# Fitting a nanobody to a DUF2283 protein

The nanobody covers a stretch of strands, loops and helix on its target, a DUF2283 domain-containing protein from Cyanobacteriota. This surface mixes charged side chains with a tryptophan and smaller nonpolar residues.

Target sequence: MKTTLTSHDAYIFAAEGTPLDLISARYDAEREEIVVSFRDGKVARVLTSEFEELAGATTADYKWLDGTRAGVTCLTETIDFAVAAAWWREQAE

Starting nanobody: QLQLVESGGGLVQAGGSMRLSCAASRNVSENPVGWHRQAPGKQRELVAKIGVGGTDYADSVKGRFTISRDNTKNTVYLQMNSLKVEDTAVYYCAAIDLFDMKRYWGQGTQVTVSS

In silico complex, binder last:
Amino acid sequence: MKTTLTSHDAYIFAAEGTPLDLISARYDAEREEIVVSFRDGKVARVLTSEFEELAGATTADYKWLDGTRAGVTCLTETIDFAVAAAWWREQAE
Amino acid sequence: QLQLVESGGGLVQAGGSMRLSCAASRNVSENPVGWHRQAPGKQRELVAKIGVGGTDYADSVKGRFTISRDNTKNTVYLQMNSLKVEDTAVYYCAAIDLFDMKRYWGQGTQVTVSS
């Protein structure tokens, strides 16, 4: 079951290039969170356990985490994770 | 859909260099793009990635391979130096199409490193 992706929202953000741009994504191993930053200084922190697509991922897999204006991806041979920037923005404070 | 075509593979002596190209059907300046390889009898592995946040490499190729892009040509490159026989594989590029957030693959290019 695909629980976290929205390709439509990702398309809109990539095409528009706004001050709300997602500028980075990183893995916080101590807290087991993905940390996403936006150009306006807002930050989202979400536990990796909230994503079924990351089940079985190791710390080494997270070196392949990438934040784009369209969303956050982590793509390896076994991990196929892509979650749109709009979703992360809704988690940000 | 995003289309990708690899080129530049062939036969090279160990210690040599080779550059692979991944031509994209549209601008990929902000897209995550990776180079993967699959050697005979082995699982495919991600060896290099370029994204907005920079580049990263598998430990087995770090210091020898460099991923880069030329946005005026919609092309991503893999520069491979100090090639070893164990680098022999089919090399694939893959990229995320930012319009649908899905990964798309090229058909691959063979690299053969002879001793």

Every structure and outcome here comes from computational prediction, with nothing measured in a laboratory. Residues are numbered sequentially along each chain, not by an antibody scheme. Each step alters the current lead, initially the starting nanobody, and is compared with it; CDR1, CDR2 and CDR3 are the binder's variable loops.

## Step 1: F99L

Problem: Binder Phe99, in CDR3, rests against target Tyr11. What does F99L do?

Solution: Predicted affinity is essentially unchanged, and the current lead stays. Leucine only grazes Tyr11, while binder Ile96 picks up target Thr73. The aromatic contact appears dispensable.

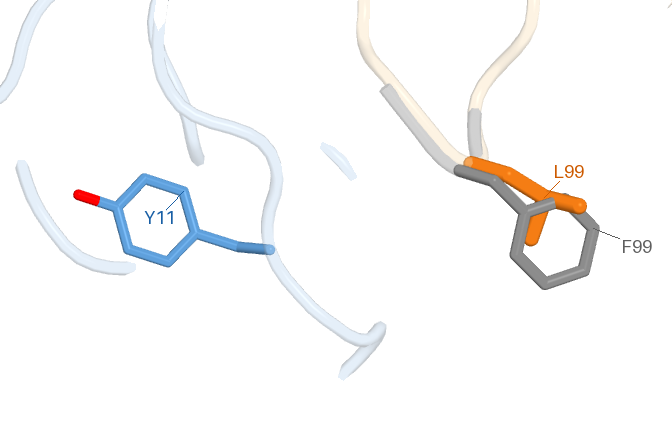
F99L beside target Tyr11, with the old side chain gray, the new one orange and the target blue. Only one of the repeated predictions is pictured each time, with dashes for its possible hydrogen bonds; the text counts only contacts that most of the models share.

## Step 2: D56F

Problem: In CDR2, binder Asp56 forms a salt bridge with target Lys63 and lies against Trp64. How does D56F fare?

Solution: It ranks far worse and is dropped. No reliable pose emerges, but a bulky ring that cannot pair with lysine plausibly suits this spot poorly.

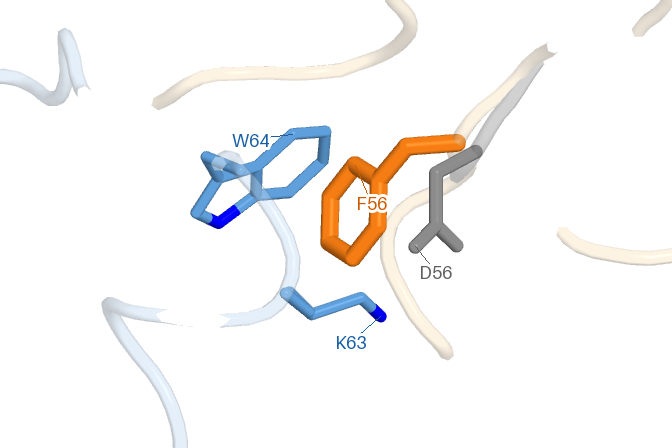
D56F overlaid on the earlier pose, near target Lys63 and Trp64.

## Step 3: M101N

Problem: Binder Met101, in CDR3, covers target Ala70, Gly71 and Ala82. What follows from M101N?

Solution: Predicted affinity decreases sharply, so methionine stays. The variant cannot be placed with confidence. A short polar amide is probably a poor cover for this nonpolar patch.

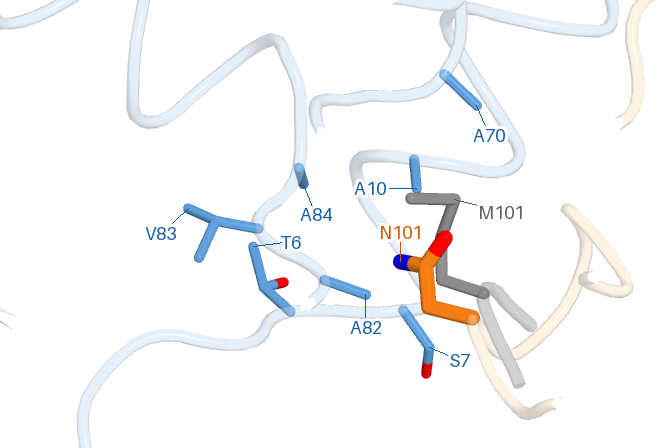
M101N overlaid on the earlier pose, near target Ala70, Ala82, Val83 and Ala84.

## Step 4: V28I

Problem: Binder Val28, in CDR1, has no consistent contact with the target. Does V28I matter?

Solution: The variant ranks about level and is not adopted. Isoleucine finds no steady partner either, which likely explains why the extra carbon makes little difference.

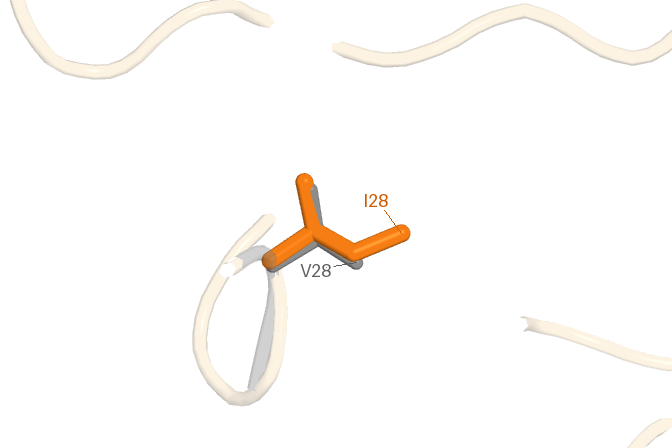
V28I with the old binder overlaid on the new pose and no target residue close enough to draw.

## Step 5: G53S and L98F

Problem: Binder Gly53 in CDR2 grazes target Asp66, and binder Leu98 in CDR3 touches target Ala70. What happens with G53S and L98F?

Solution: The pair comes out ahead in the prediction and becomes the current lead. Phe98 spans target Tyr11, Thr68 and Ala70, while Ser53 still only grazes Asp66. Elsewhere, binder Pro32 and Val52 gain packing, and hydrogen bonds to target Lys63 and Leu65 disappear. The ring's broader reach may help, though neither substitution is tested alone.

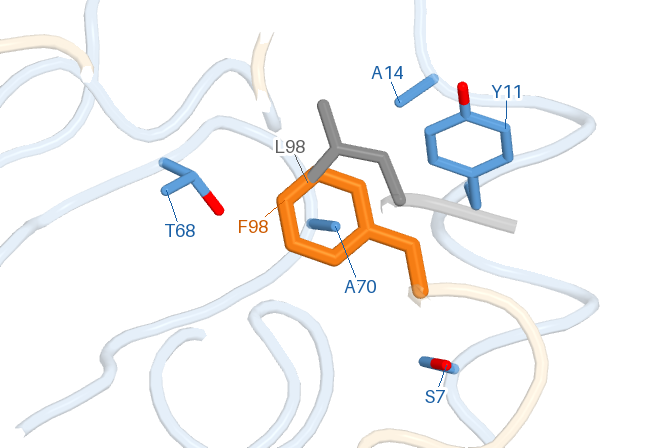
L98F among target Tyr11, Thr68 and Ala70.

## Step 6: P32L and D97E

Problem: Binder Pro32 in CDR1 sits against target Thr68 and Thr73, whereas binder Asp97 in CDR3 has no steady partner. How do P32L and D97E rank?

Solution: They rank far worse and are discarded. Without a trustworthy pose, the cause is uncertain. Replacing the rigid proline might disturb both loop shape and packing, but D97E could contribute.

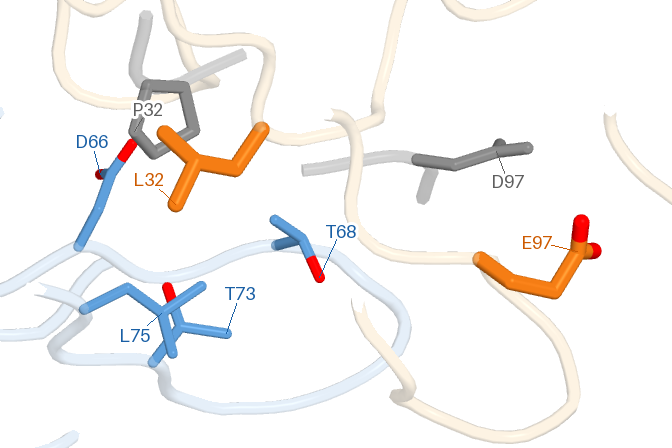
P32L and D97E with target Asp66, Thr68, Thr73 and Leu75.

## Step 7: D56Y

Problem: Binder Asp56 touches target Lys63 and Trp64, pairing its charge with the lysine. What does D56Y do?

Solution: Predicted affinity decreases, and aspartate stays. Tyrosine keeps the Trp64 contact but loses Lys63, while binder Met101 leaves target Gly71. As in step 2, an aromatic ring seems a poor replacement for a compact polar group.

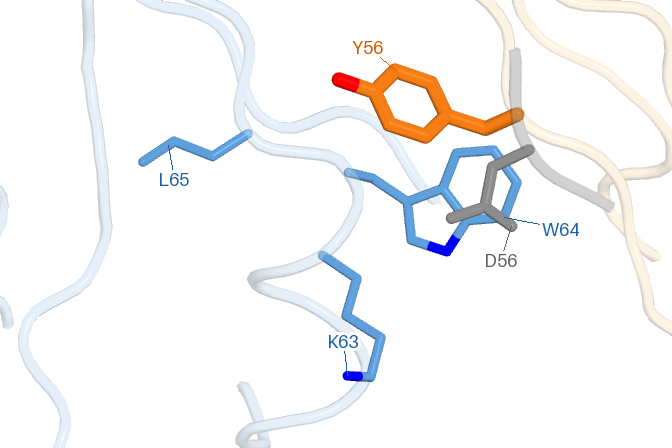
D56Y beside target Lys63, Trp64 and Leu65.

## Step 8: F99Q

Problem: Binder Phe99 now only brushes target Ser7, His8 and Tyr11. What is the effect of F99Q?

Solution: The ranking hardly moves, and the current lead stands. Glutamine just reaches Ser7. Tolerance of both leucine and glutamine suggests a peripheral position.

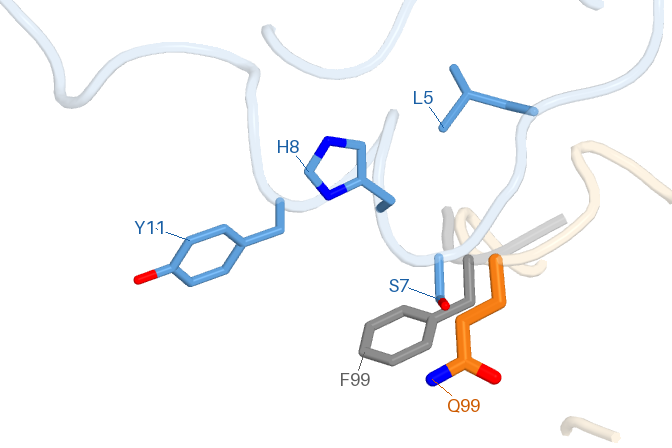
F99Q near target Leu5, Ser7, His8 and Tyr11.

## Step 9: F98M and F99L

Problem: Binder Phe98 lies across target Tyr11, Thr68 and Ala70, while its neighbor Phe99 makes only glancing contacts. How do F98M and F99L fare together?

Solution: They come out behind in the prediction and are dropped. Met98 retains Thr68 and Ala70 but loses Tyr11, which Leu99 barely reaches. Since F99L alone is neutral in step 1, losing the ring at 98 is the likelier cause.

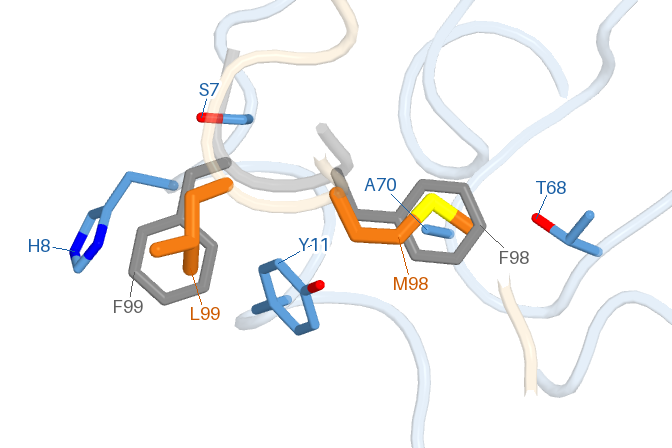
F98M and F99L near target Tyr11, Thr68 and Ala70.

## Step 10: E30R and F99I

Problem: Binder Glu30, in CDR1, forms a salt bridge with target Arg69, and binder Phe99 skims target Ser7, His8 and Tyr11. What do E30R and F99I bring?

Solution: Predicted affinity decreases steeply, so neither is kept. Arg30 puts a positive charge beside Arg69, and Ile99 meets target Leu5 and Asp9. Turning attraction into repulsion is the probable cost, although the pairing prevents firm attribution.

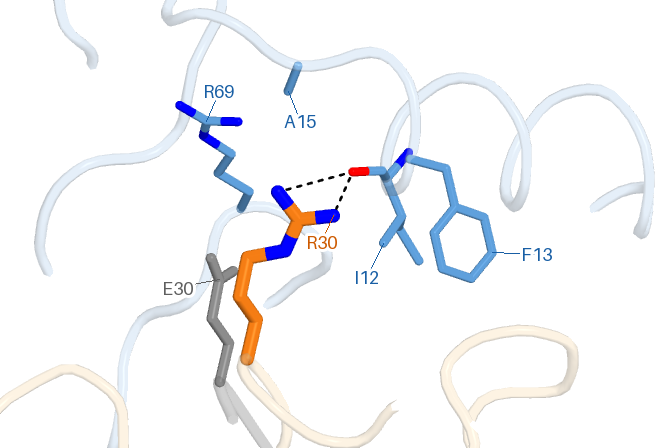
E30R near target Arg69, Ile12 and Phe13.

## Step 11: P32R and R103Y

Problem: Binder Pro32 touches target Thr68 and Thr73. In CDR3, binder Arg103 lies on target Leu75 and hydrogen-bonds to the Thr76 backbone. What happens with P32R and R103Y?

Solution: The variant falls far behind in the prediction and is set aside. Its pose is too uncertain to read contacts from. Together with step 6, this hints that proline matters, without isolating it.

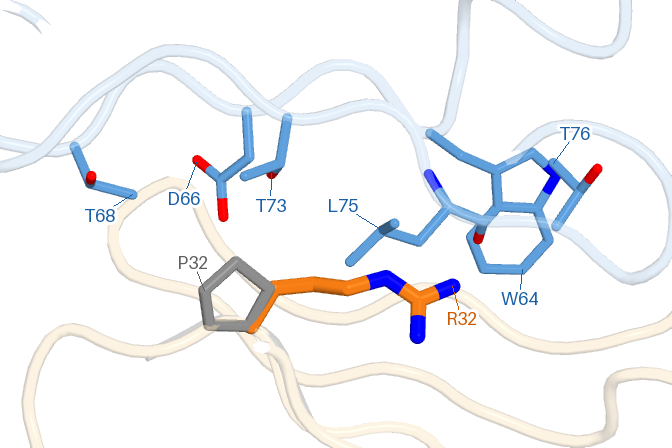
P32R overlaid on the earlier pose, near target Asp66, Thr68 and Thr73.

## Step 12: Y57W and M101I

Problem: Binder Tyr57 in CDR2 grazes target Lys63 and Trp64, while binder Met101 covers target Gly71, Ala82 and Ala84. How do Y57W and M101I rank?

Solution: They rank far worse, leaving the current lead in place. The Trp57 backbone hydrogen-bonds to Lys63, but Ile101 touches target Leu5 and Thr6 instead of the alanine patch. Its branched shape may fit that patch poorly, though Y57W could share the blame.

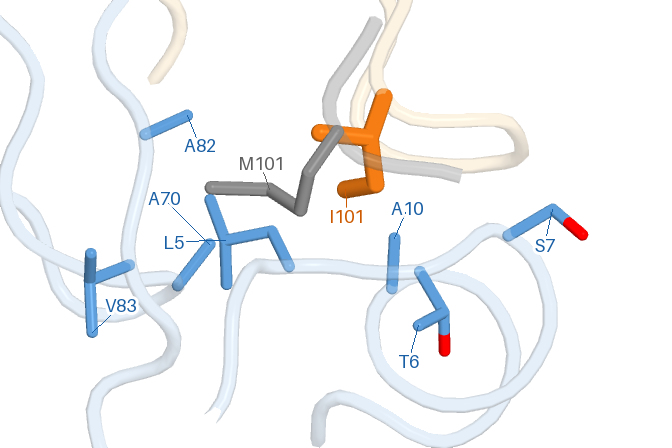
M101I with target Leu5, Thr6, Ala70 and Ala82.

## Step 13: V52G and D56N

Problem: Binder Val52, in CDR2, touches target Thr68 and hydrogen-bonds through its backbone to Asp66. Binder Asp56 pairs with target Lys63 and touches Trp64. What follows from V52G and D56N?

Solution: Predicted affinity increases, and both enter the current lead. Gly52 keeps the backbone bond but gives up Thr68. Asn56 stays against Trp64 and trades the salt bridge for a hydrogen bond to the Lys63 backbone. Binder Arg103 also reaches the backbone of target Ile79. A charge at 56 thus appears unnecessary here, though either substitution could supply the gain.

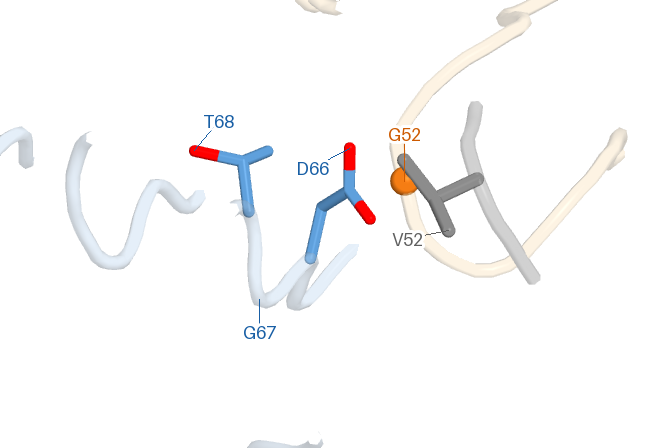
V52G beside target Asp66, Gly67 and Thr68.

## Step 14: S53R and R103Y

Problem: Binder Ser53 now hydrogen-bonds to target Asp66. Binder Arg103 touches target Leu75 and bonds to the Thr76 and Ile79 backbones. What do S53R and R103Y do?

Solution: The prediction is roughly a tie, and neither is adopted. The pose shifts: Arg53 forms a salt bridge with target Asp21 and contacts Leu22 and Ile23, but approaches the target's positive Arg39. Tyr103 lies on target Cys74 and Leu75, bonding to the Cys74 backbone. The new contacts may offset those lost.

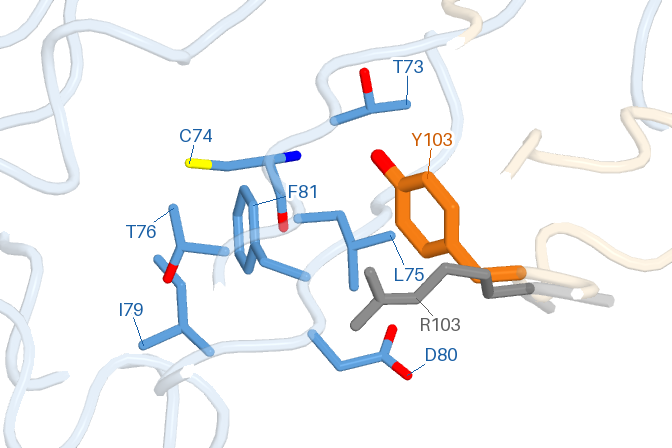
R103Y near target Cys74, Leu75, Thr76 and Ile79.

## Step 15: M101W

Problem: In the current lead, binder Met101 rests on target Ala82. How does M101W fare?

Solution: It ranks better and is carried forward. Tryptophan spreads over target Ala70, Ala82, Val83 and Ala84, and binder Ser53 settles against target Asp66. The broad ring probably buries more of this nonpolar patch than methionine can.

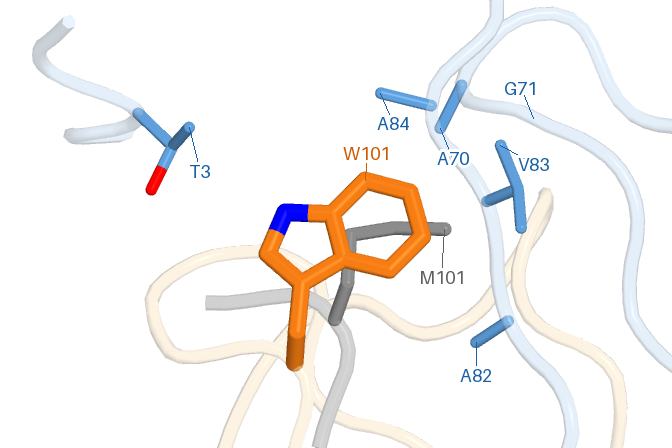
M101W with target Ala70, Ala82, Val83 and Ala84.

## Step 16: E30D and R103G

Problem: Binder Glu30 pairs with target Arg69, and binder Arg103 contacts target Leu75, Thr76 and Ile79. What is the effect of E30D and R103G?

Solution: Predicted affinity decreases, and both are rejected. Asp30 loses the salt bridge and merely brushes target Thr68, suggesting it is too short. Gly103 exchanges the arginine's contacts for a backbone hydrogen bond to target Asp80. Either loss could explain the decline.

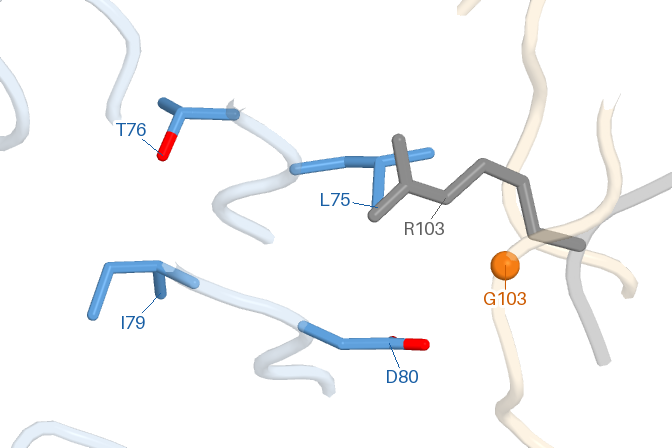
R103G near target Leu75, Thr76, Ile79 and Asp80.

## Step 17: G51E and R103E

Problem: Binder Gly51, in CDR2, grazes target Asp66, while binder Arg103 still meets target Leu75, Thr76 and Ile79. Where do G51E and R103E land?

Solution: They come out far behind in the prediction and are dropped. No dependable pose is found. One possibility is that the added negative charges repel target Asp66, Glu77 or Asp80.

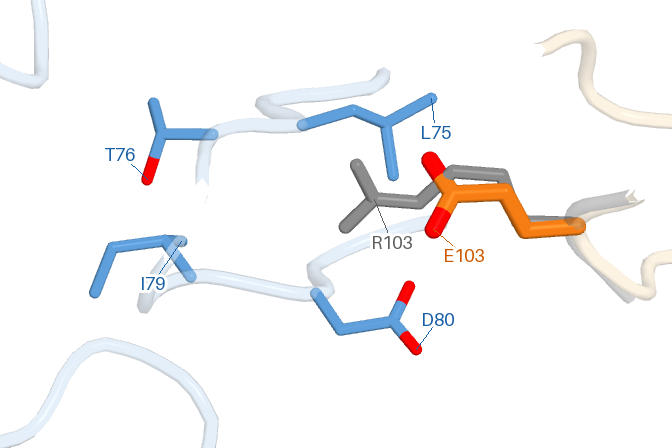
R103E overlaid on the earlier pose, near target Leu75, Thr76, Ile79 and Asp80.

## Step 18: N56Y and W101L

Problem: Binder Asn56 bonds to the backbone of target Lys63 and touches Trp64. Binder Trp101 covers target Ala70, Ala82, Val83 and Ala84. What happens with N56Y and W101L?

Solution: The pair ranks far worse and is not kept. Tyr56 retains Trp64 but loses the hydrogen bond, and binder Ser53 and Tyr57 also lose contacts. Leu101 touches the same residues as tryptophan, presumably over less area. Both substitutions may contribute.

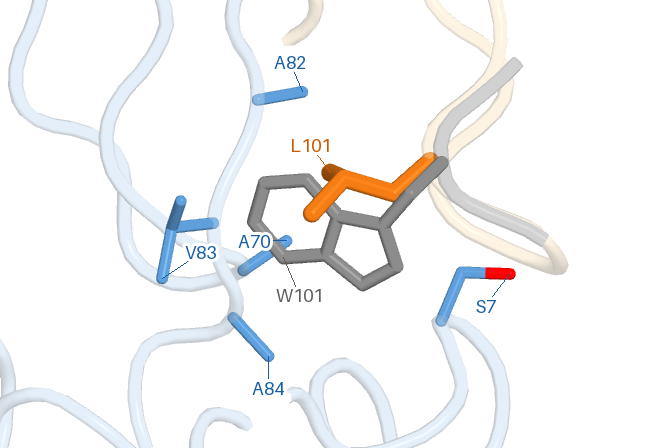
W101L near target Ala70, Ala82, Val83 and Ala84, with the old binder overlaid on the new pose.

## Step 19: F98Q

Problem: Binder Phe98 rests on target Thr68 and Ala70. What does F98Q do?

Solution: Predicted affinity decreases greatly, so phenylalanine stays. Glutamine scarcely reaches target Ala10 and Ala70, and binder Pro32 and Ser53 lose contacts too. The ring seems to supply nonpolar packing that also steadies the other loops on the target.

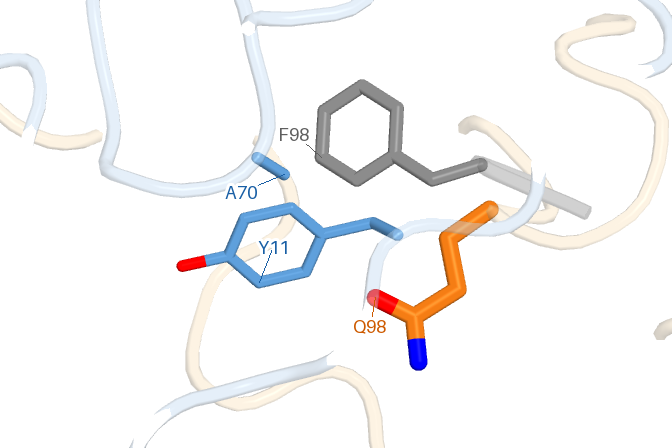
F98Q near target Tyr11 and Ala70, with the old binder overlaid on the new pose.

## The resulting design

The best design carries V52G, G53S, D56N, L98F and M101W, and ranks far better than the start, with a confidently predicted interface.

Final nanobody: QLQLVESGGGLVQAGGSMRLSCAASRNVSENPVGWHRQAPGKQRELVAKIGGSGTNYADSVKGRFTISRDNTKNTVYLQMNSLKVEDTAVYYCAAIDFFDWKRYWGQGTQVTVSS

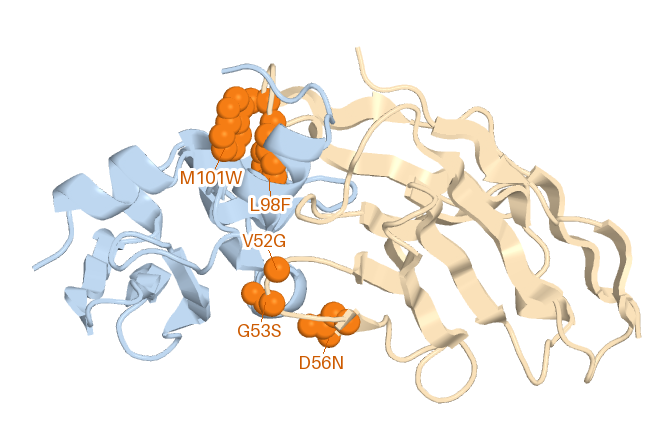
The final complex, with the target pale blue, the binder pale orange and side chains that differ from the start as orange spheres.

## What this target wants from a binder

The predictions favor large aromatic side chains in CDR3: phenylalanine at 98 against target Thr68 and Ala70, and tryptophan at 101 over the patch around target Ala82. In CDR2 they favor the compact combination of Gly52, Ser53 and Asn56, which hydrogen-bonds to target Lys63, Asp66 and Gly67.

Binder Glu30, Pro32 and Arg103 look worth keeping for their salt bridge, packing and hydrogen bonds respectively, though the evidence comes from paired substitutions. Untested contacts also support the modelled interface: binder His36 and Arg44 engage target Glu77, and binder Lys49 pairs with target Asp66. Binder positions 28 and 99 tolerate the single substitutions tried.

On the binder, the predictions argue against aromatic rings at 56 and polar amides at 98 or 101. More tentatively, they disfavor branched aliphatic side chains at 101, a positive charge at 30, and added negative charges at 51 and 103.